The binder covers a largely hydrophobic surface of the phosphatidylglycerol/phosphatidylinositol transfer protein from Mycosarcoma maydis, formed by beta strands, a short helix and nearby loops.

Target sequence: WEPTPGQGWQWSSCGTGDEVVNVESIVVSPDPPVPGQNLTVRAKGTVKDEVSDGTFADVIVKLGLIRLLARRFDVCEQARESNADLQCPLSAGEYELEHTVALPREIPPGKFNVHITGENQDGSNLLCLDLSIQFGFRR

Starting design, a 68-residue minibinder: STDEEIEALLEEFNQAPDPFEDFEETKRRLEALADELEGEDAEGRRRFYRALFYAAFAMGQIIFSLFA

Most of the binder's contacts come from its third helix, which runs from the target's P104–P108 loop across the strands toward H99. All structures and binding outcomes here are computed predictions, not measurements.

## Design 1: F67L

Should you prioritize F67L when choosing which binders to make?

Result: No, predicted binding falls. The binder's F67 rests against the target's A57, V59, F73 and V75, and with leucine there is no reliably modelled complex. Leucine is also hydrophobic, so this site probably needs the ring's size or flat shape. The start remains the running best.

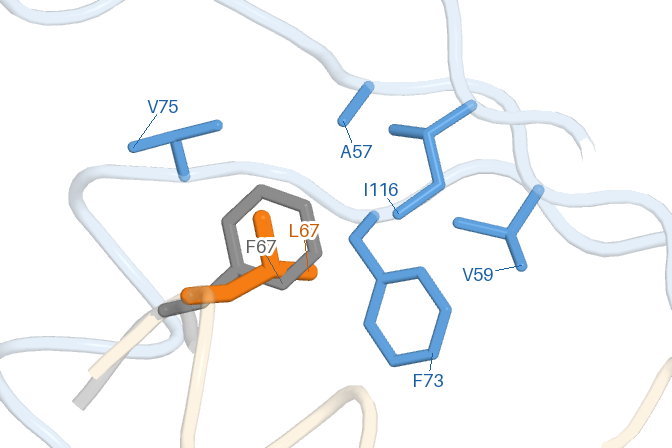
F67L, with the old side chain in gray, the new one in orange, and target residues A57, V59, F73, V75 and I116 in blue. Each close-up shows one of several predicted models, with close polar atoms joined by dashes; the text counts only contacts that most of the models share.

## Design 2: N14D

Would N14D be a gain or a loss for binding?

Result: A predicted loss, so it is dropped. N14, in the binder's first helix, grazes the target's L68, L69 and R71. Aspartate might seem a good partner for arginine, yet the variant cannot be placed with confidence. One possibility is that a charge is poorly tolerated beside the leucines.

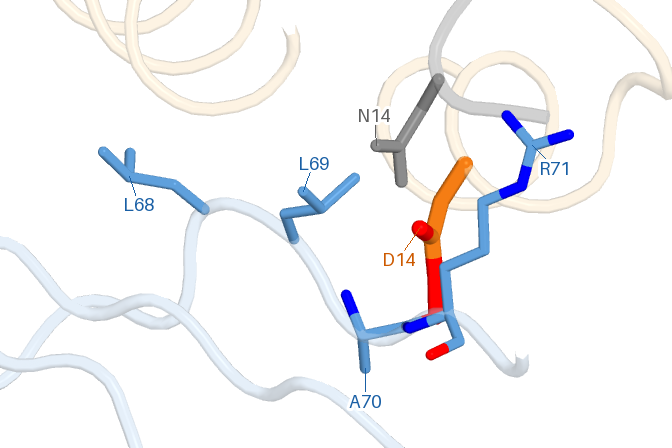
N14D beside the target's L68, L69, A70 and R71.

## Design 3: D18N/A56S/I63V

Does the binder bind better with D18N/A56S/I63V?

Result: Yes, slightly better in the prediction, and this becomes the running best. Binder loop position 18 has no stable contact before or after. Position 56 skims the target's L68 and L69 as alanine and only L68 as serine, while the smaller V63 still meets the target's V59 and F73. The contacts change little, and no single substitution can take the credit.

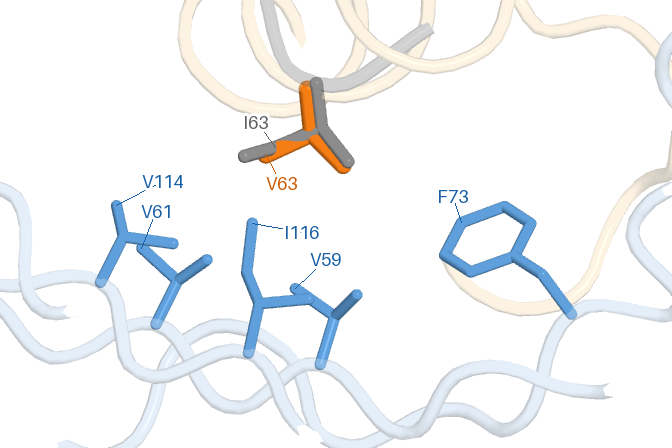
I63V among the target's V59, V61, F73, V114 and I116.

## Design 4: S56R/A58T/Q61K

Is S56R/A58T/Q61K deleterious to binding?

Result: No, it is predicted to be neutral, and the running best stands. The binder's T58 keeps alanine's contacts with target P104 and I107. Like glutamine, K61 lies against target V101 and hydrogen-bonds to the A102 backbone. R56 reaches target L69 but brings its positive charge near R71. The binder also loses N14's hydrogen bond to the target's L68 backbone and F48's contact with I66, so gains and costs may cancel.

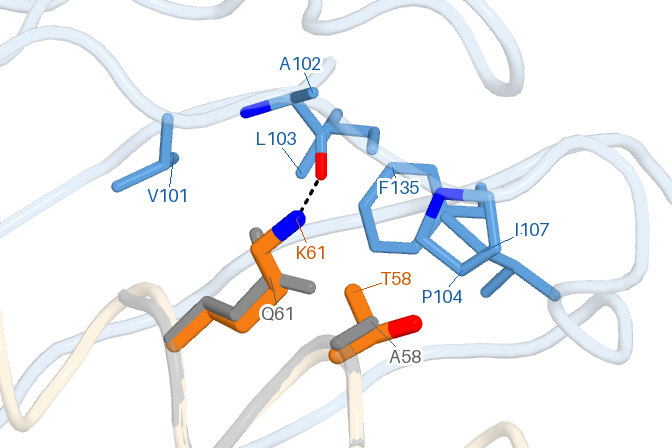
Q61K and A58T with the target's V101, A102, L103, P104, I107 and F135.

## Design 5: S56L

Does S56L deserve priority among the binders to make?

Result: Not on this comparison, since predicted binding is about the same. Leucine settles against the target's L68, which serine only brushes, but binder F48 and S65 lose their contacts with target I66 and H99, respectively. These losses may offset the added hydrophobic contact. The running best keeps serine.

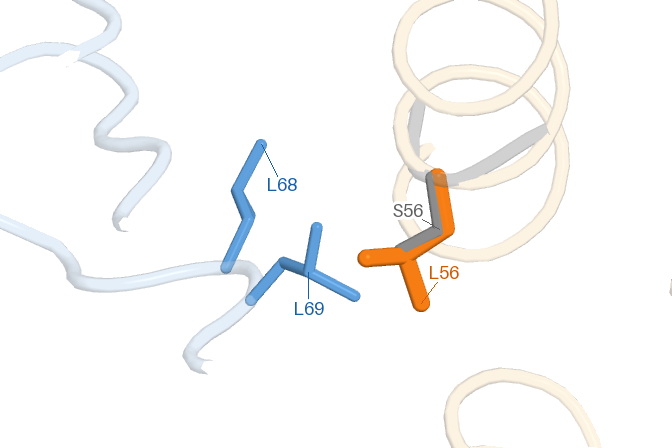
S56L next to the target's L68 and L69.

## Design 6: F20E

Would binding gain or lose from F20E?

Result: It gains in the prediction, and F20E joins the running best. Neither residue at this position in the binder's second helix makes lasting contact with the target, so contacts do not explain the gain. Replacing an aromatic ring with a charged side chain may act indirectly, through the binder's own structure.

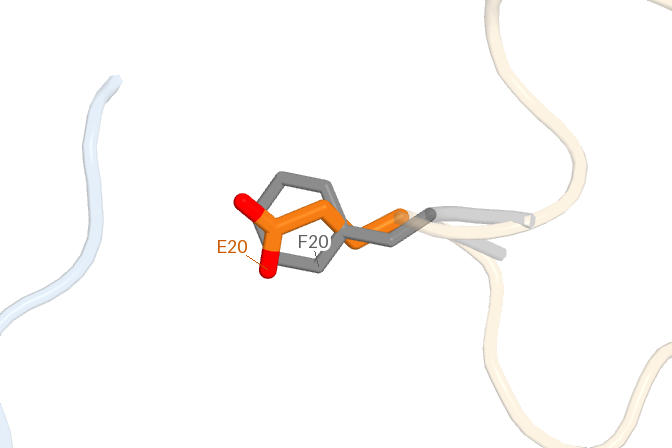
F20E, with no target residue close enough to be drawn.

## Design 7: V63W/F64S/L66F

Does V63W/F64S/L66F make the binder bind better?

Result: No, predicted binding is far worse, and the set is discarded. In the running best, V63 sits on target V59 and F73, F64 meets target Q78, and L66 lightly touches hydrophobic target residues including V41, L97 and I116. The variant has no dependable bound position. Two larger rings may crowd the strands while serine gives up packing, but these effects cannot be separated.

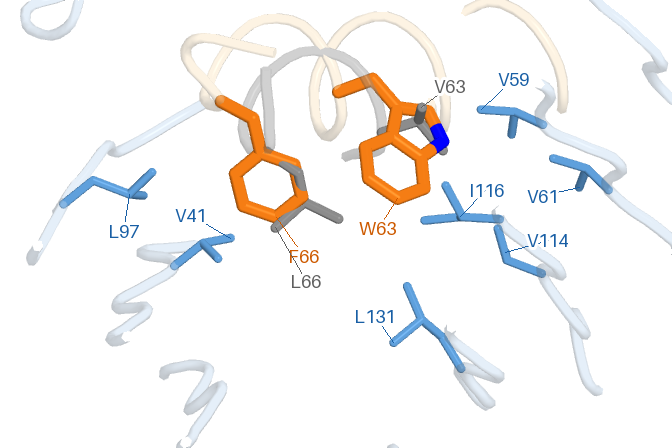
V63W and L66F facing target residues including V41, V59, V61, L97 and I116.

## Design 8: N14W/L52W/A68Y

Is N14W/L52W/A68Y harmful to binding?

Result: Yes, it is predicted to be deleterious and is not kept. The binder's W14 lies against target L69 and R71 but loses asparagine's hydrogen bond to the L68 backbone. W52 now supplies such a bond, where leucine made only light contact. The terminal Y68 trades side-chain contact with target H99 for F73, Q78, A79 and A84, plus a hydrogen bond to the V75 backbone.

Elsewhere, binder S56 and L66 gain contacts, but A55, V63 and F64 lose theirs with target L68, F73 and Q78, respectively. The large rings may shift the helix, so new contacts need not mean a better fit.

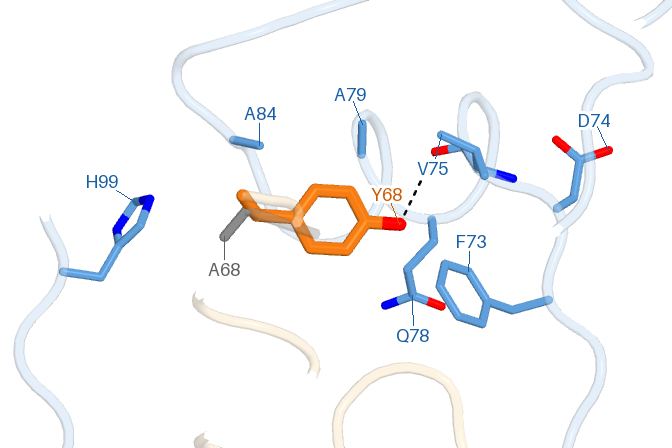
A68Y with target residues including F73, V75, Q78, A79, A84 and H99.

## Design 9: S65Y

Should you prioritize a binder carrying S65Y?

Result: No, predicted binding falls sharply, and serine stays. The binder's S65 sits lightly among target V41, L97, H99 and V101. Tyrosine presses on H99 and V101, but the backbone hydrogen bond from binder A68 to H99 disappears. Binder Y54 also leaves target P104, and F67 exchanges target V75 for I116. The ring seems too large to fit without disturbing contacts along the helix.

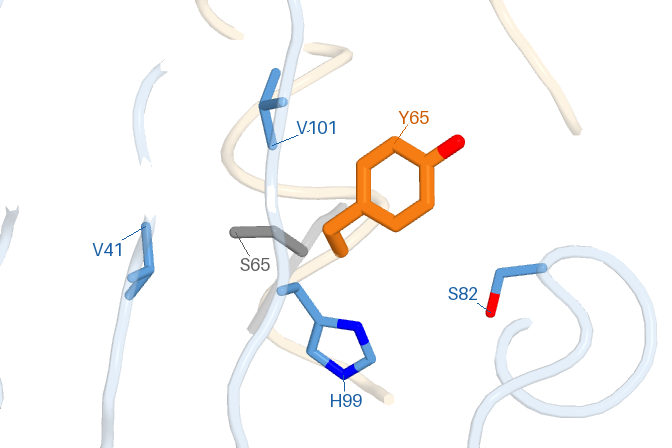
S65Y near the target's V41, S82, H99 and V101.

## Design 10: A68V

Would A68V be a gain or a loss at the interface?

Result: A loss in predicted binding, so alanine stays. Valine preserves both the packing and the backbone hydrogen bond with target H99 and adds contact with S82. Binder S65 also gains a backbone hydrogen bond to H99. These contacts do not account for the decline.

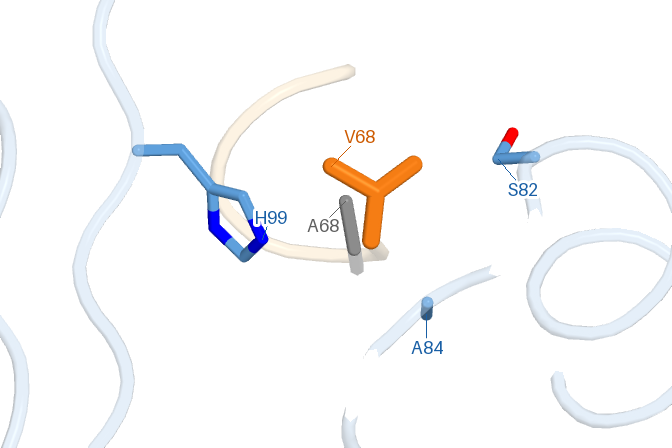
A68V beside the target's S82, A84 and H99.

## Design 11: A58V

Does the binder hold the target better with A58V?

Result: No, it is predicted to bind far worse, and the running best is unchanged. The binder's A58 nestles against P104 and I107 in the target's loop, and valine yields no trustworthy complex. Tight space is a plausible cause, but similarly sized threonine is tolerated in design 4. Size alone is therefore not the answer, and threonine's hydroxyl or the other sequence differences may matter.

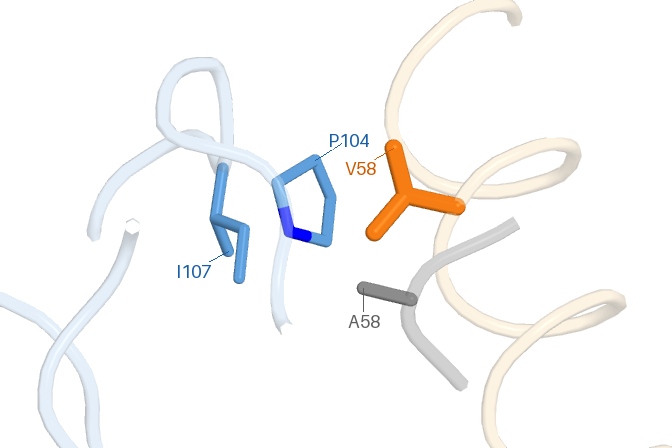
A58V against the target's P104 and I107.

## Design 12: S65V

Is S65V deleterious to binding?

Result: Yes, predicted binding weakens, and valine is not kept. It engages target V41, H99 and V101 more closely than serine does, but binder Q61 loses contact with V101 and binder A68 loses its backbone hydrogen bond to H99. Tyrosine costs that same bond, suggesting that a small residue at 65 lets the binder's tail sit close.

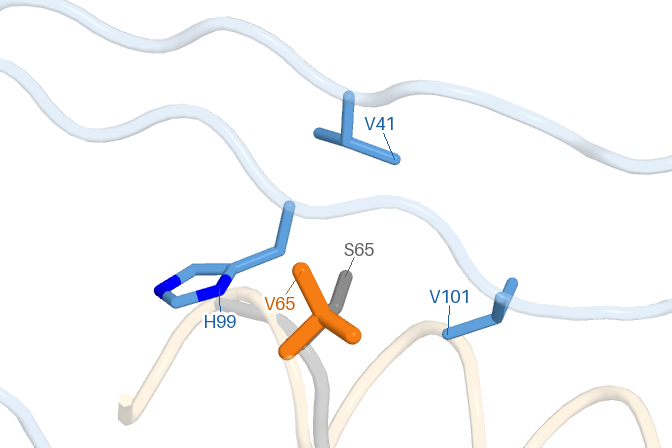
S65V with the target's V41, H99 and V101.

## Design 13: T2I

Is there a reason to prioritize T2I?

Result: No particular reason, as predicted binding is unchanged. Position 2, at the start of the binder's first helix, has no persistent target contact with either residue. A hydrogen bond appears between binder N18 and the target's E81 backbone, without evident benefit. The running best keeps threonine.

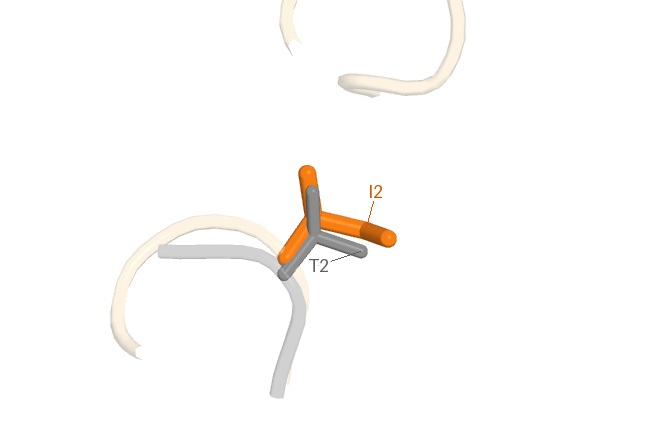
T2I, with no target residue near enough to show.

## Design 14: S56L

Would S56L be a gain or a loss on the current running best?

Result: A large predicted gain, making this the running best. Leucine again turns a glancing touch on target L68 into hydrophobic packing. This time binder Q61 gains a hydrogen bond to the target's A102 backbone, S65 meets target V41, and M59 moves from target I133 to F135. Binder A55 and F64 lose contact with target L68 and Q78, respectively.

The same substitution is neutral in design 5, which differs only in lacking F20E. Its value thus appears to depend on the rest of the binder, although variation between predictions may contribute.

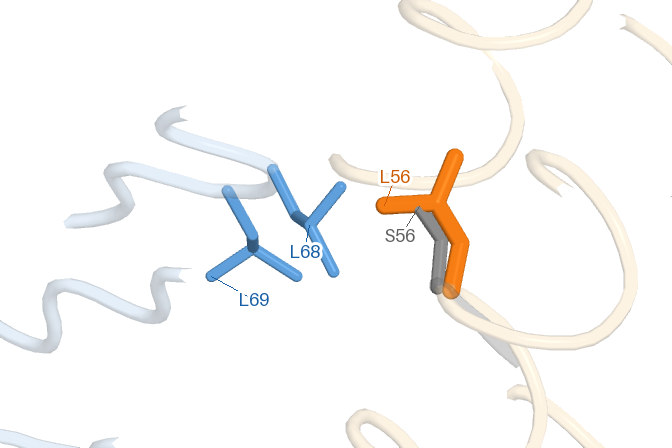
S56L alongside the target's L68 and L69.

## Design 15: Q15K

Does the binder bind better with Q15K?

Result: No, predicted binding is worse, so glutamine stays. The binder's Q15 only skims target A70 and R71. K15 gains a backbone hydrogen bond to R71, but placing a positive side chain near that arginine may cost more than the bond returns.

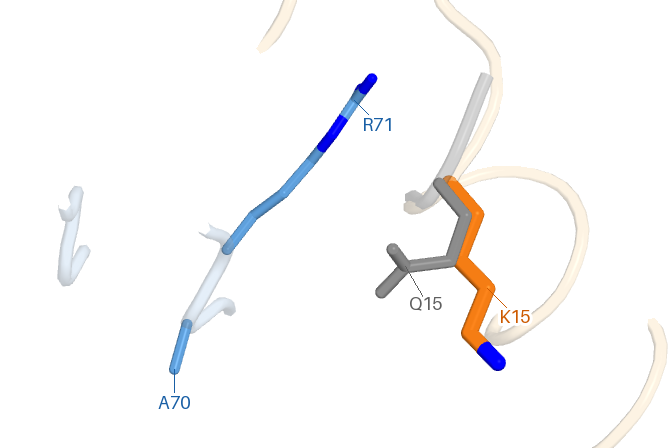
Q15K near the target's A70 and R71.

## The overall best

Design 14 is the overall best, carrying D18N/F20E/A56L/I63V relative to the start. It is predicted to bind far better than the starting design, with moderate confidence in the modelled interface.

Final sequence: STDEEIEALLEEFNQAPNPEEDFEETKRRLEALADELEGEDAEGRRRFYRALFYALFAMGQIVFSLFA

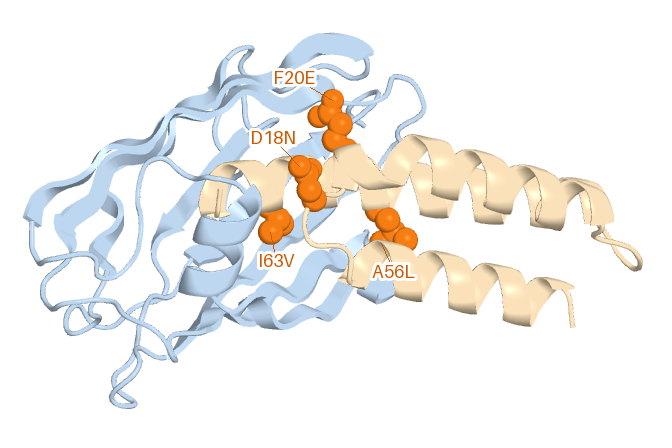
The final complex, with the target in pale blue, the binder in pale orange, and side chains that differ from the start as orange spheres.

## What this target wants

The predictions favor a binder helix with a closely fitted hydrophobic face. The binder's A51, Y54, A55, F57 and A58 cover the target's P104–P108 loop, while M59, I62, V63 and F67 meet the strands. Phenylalanine is preferred over leucine at 67. Leucine at 56 suits target L68, though its benefit appears only with glutamate at binder position 20, which itself has no stable contact.

Hydrogen bonds border this face. Binder Q61 reaches the target's A102 backbone, and the binder's backbone bonds to target R71 at positions 14 and 16 and to target H99 at 65 and 68.

The predictions also favor keeping A58, S65 and A68 small. They argue against valine at any of the three, tyrosine at 65, aspartate at 14, lysine at 15, and both combinations that add several aromatic rings. On this surface, a side chain that preserves the seating of the helix is expected to serve better than one that simply touches more of the target.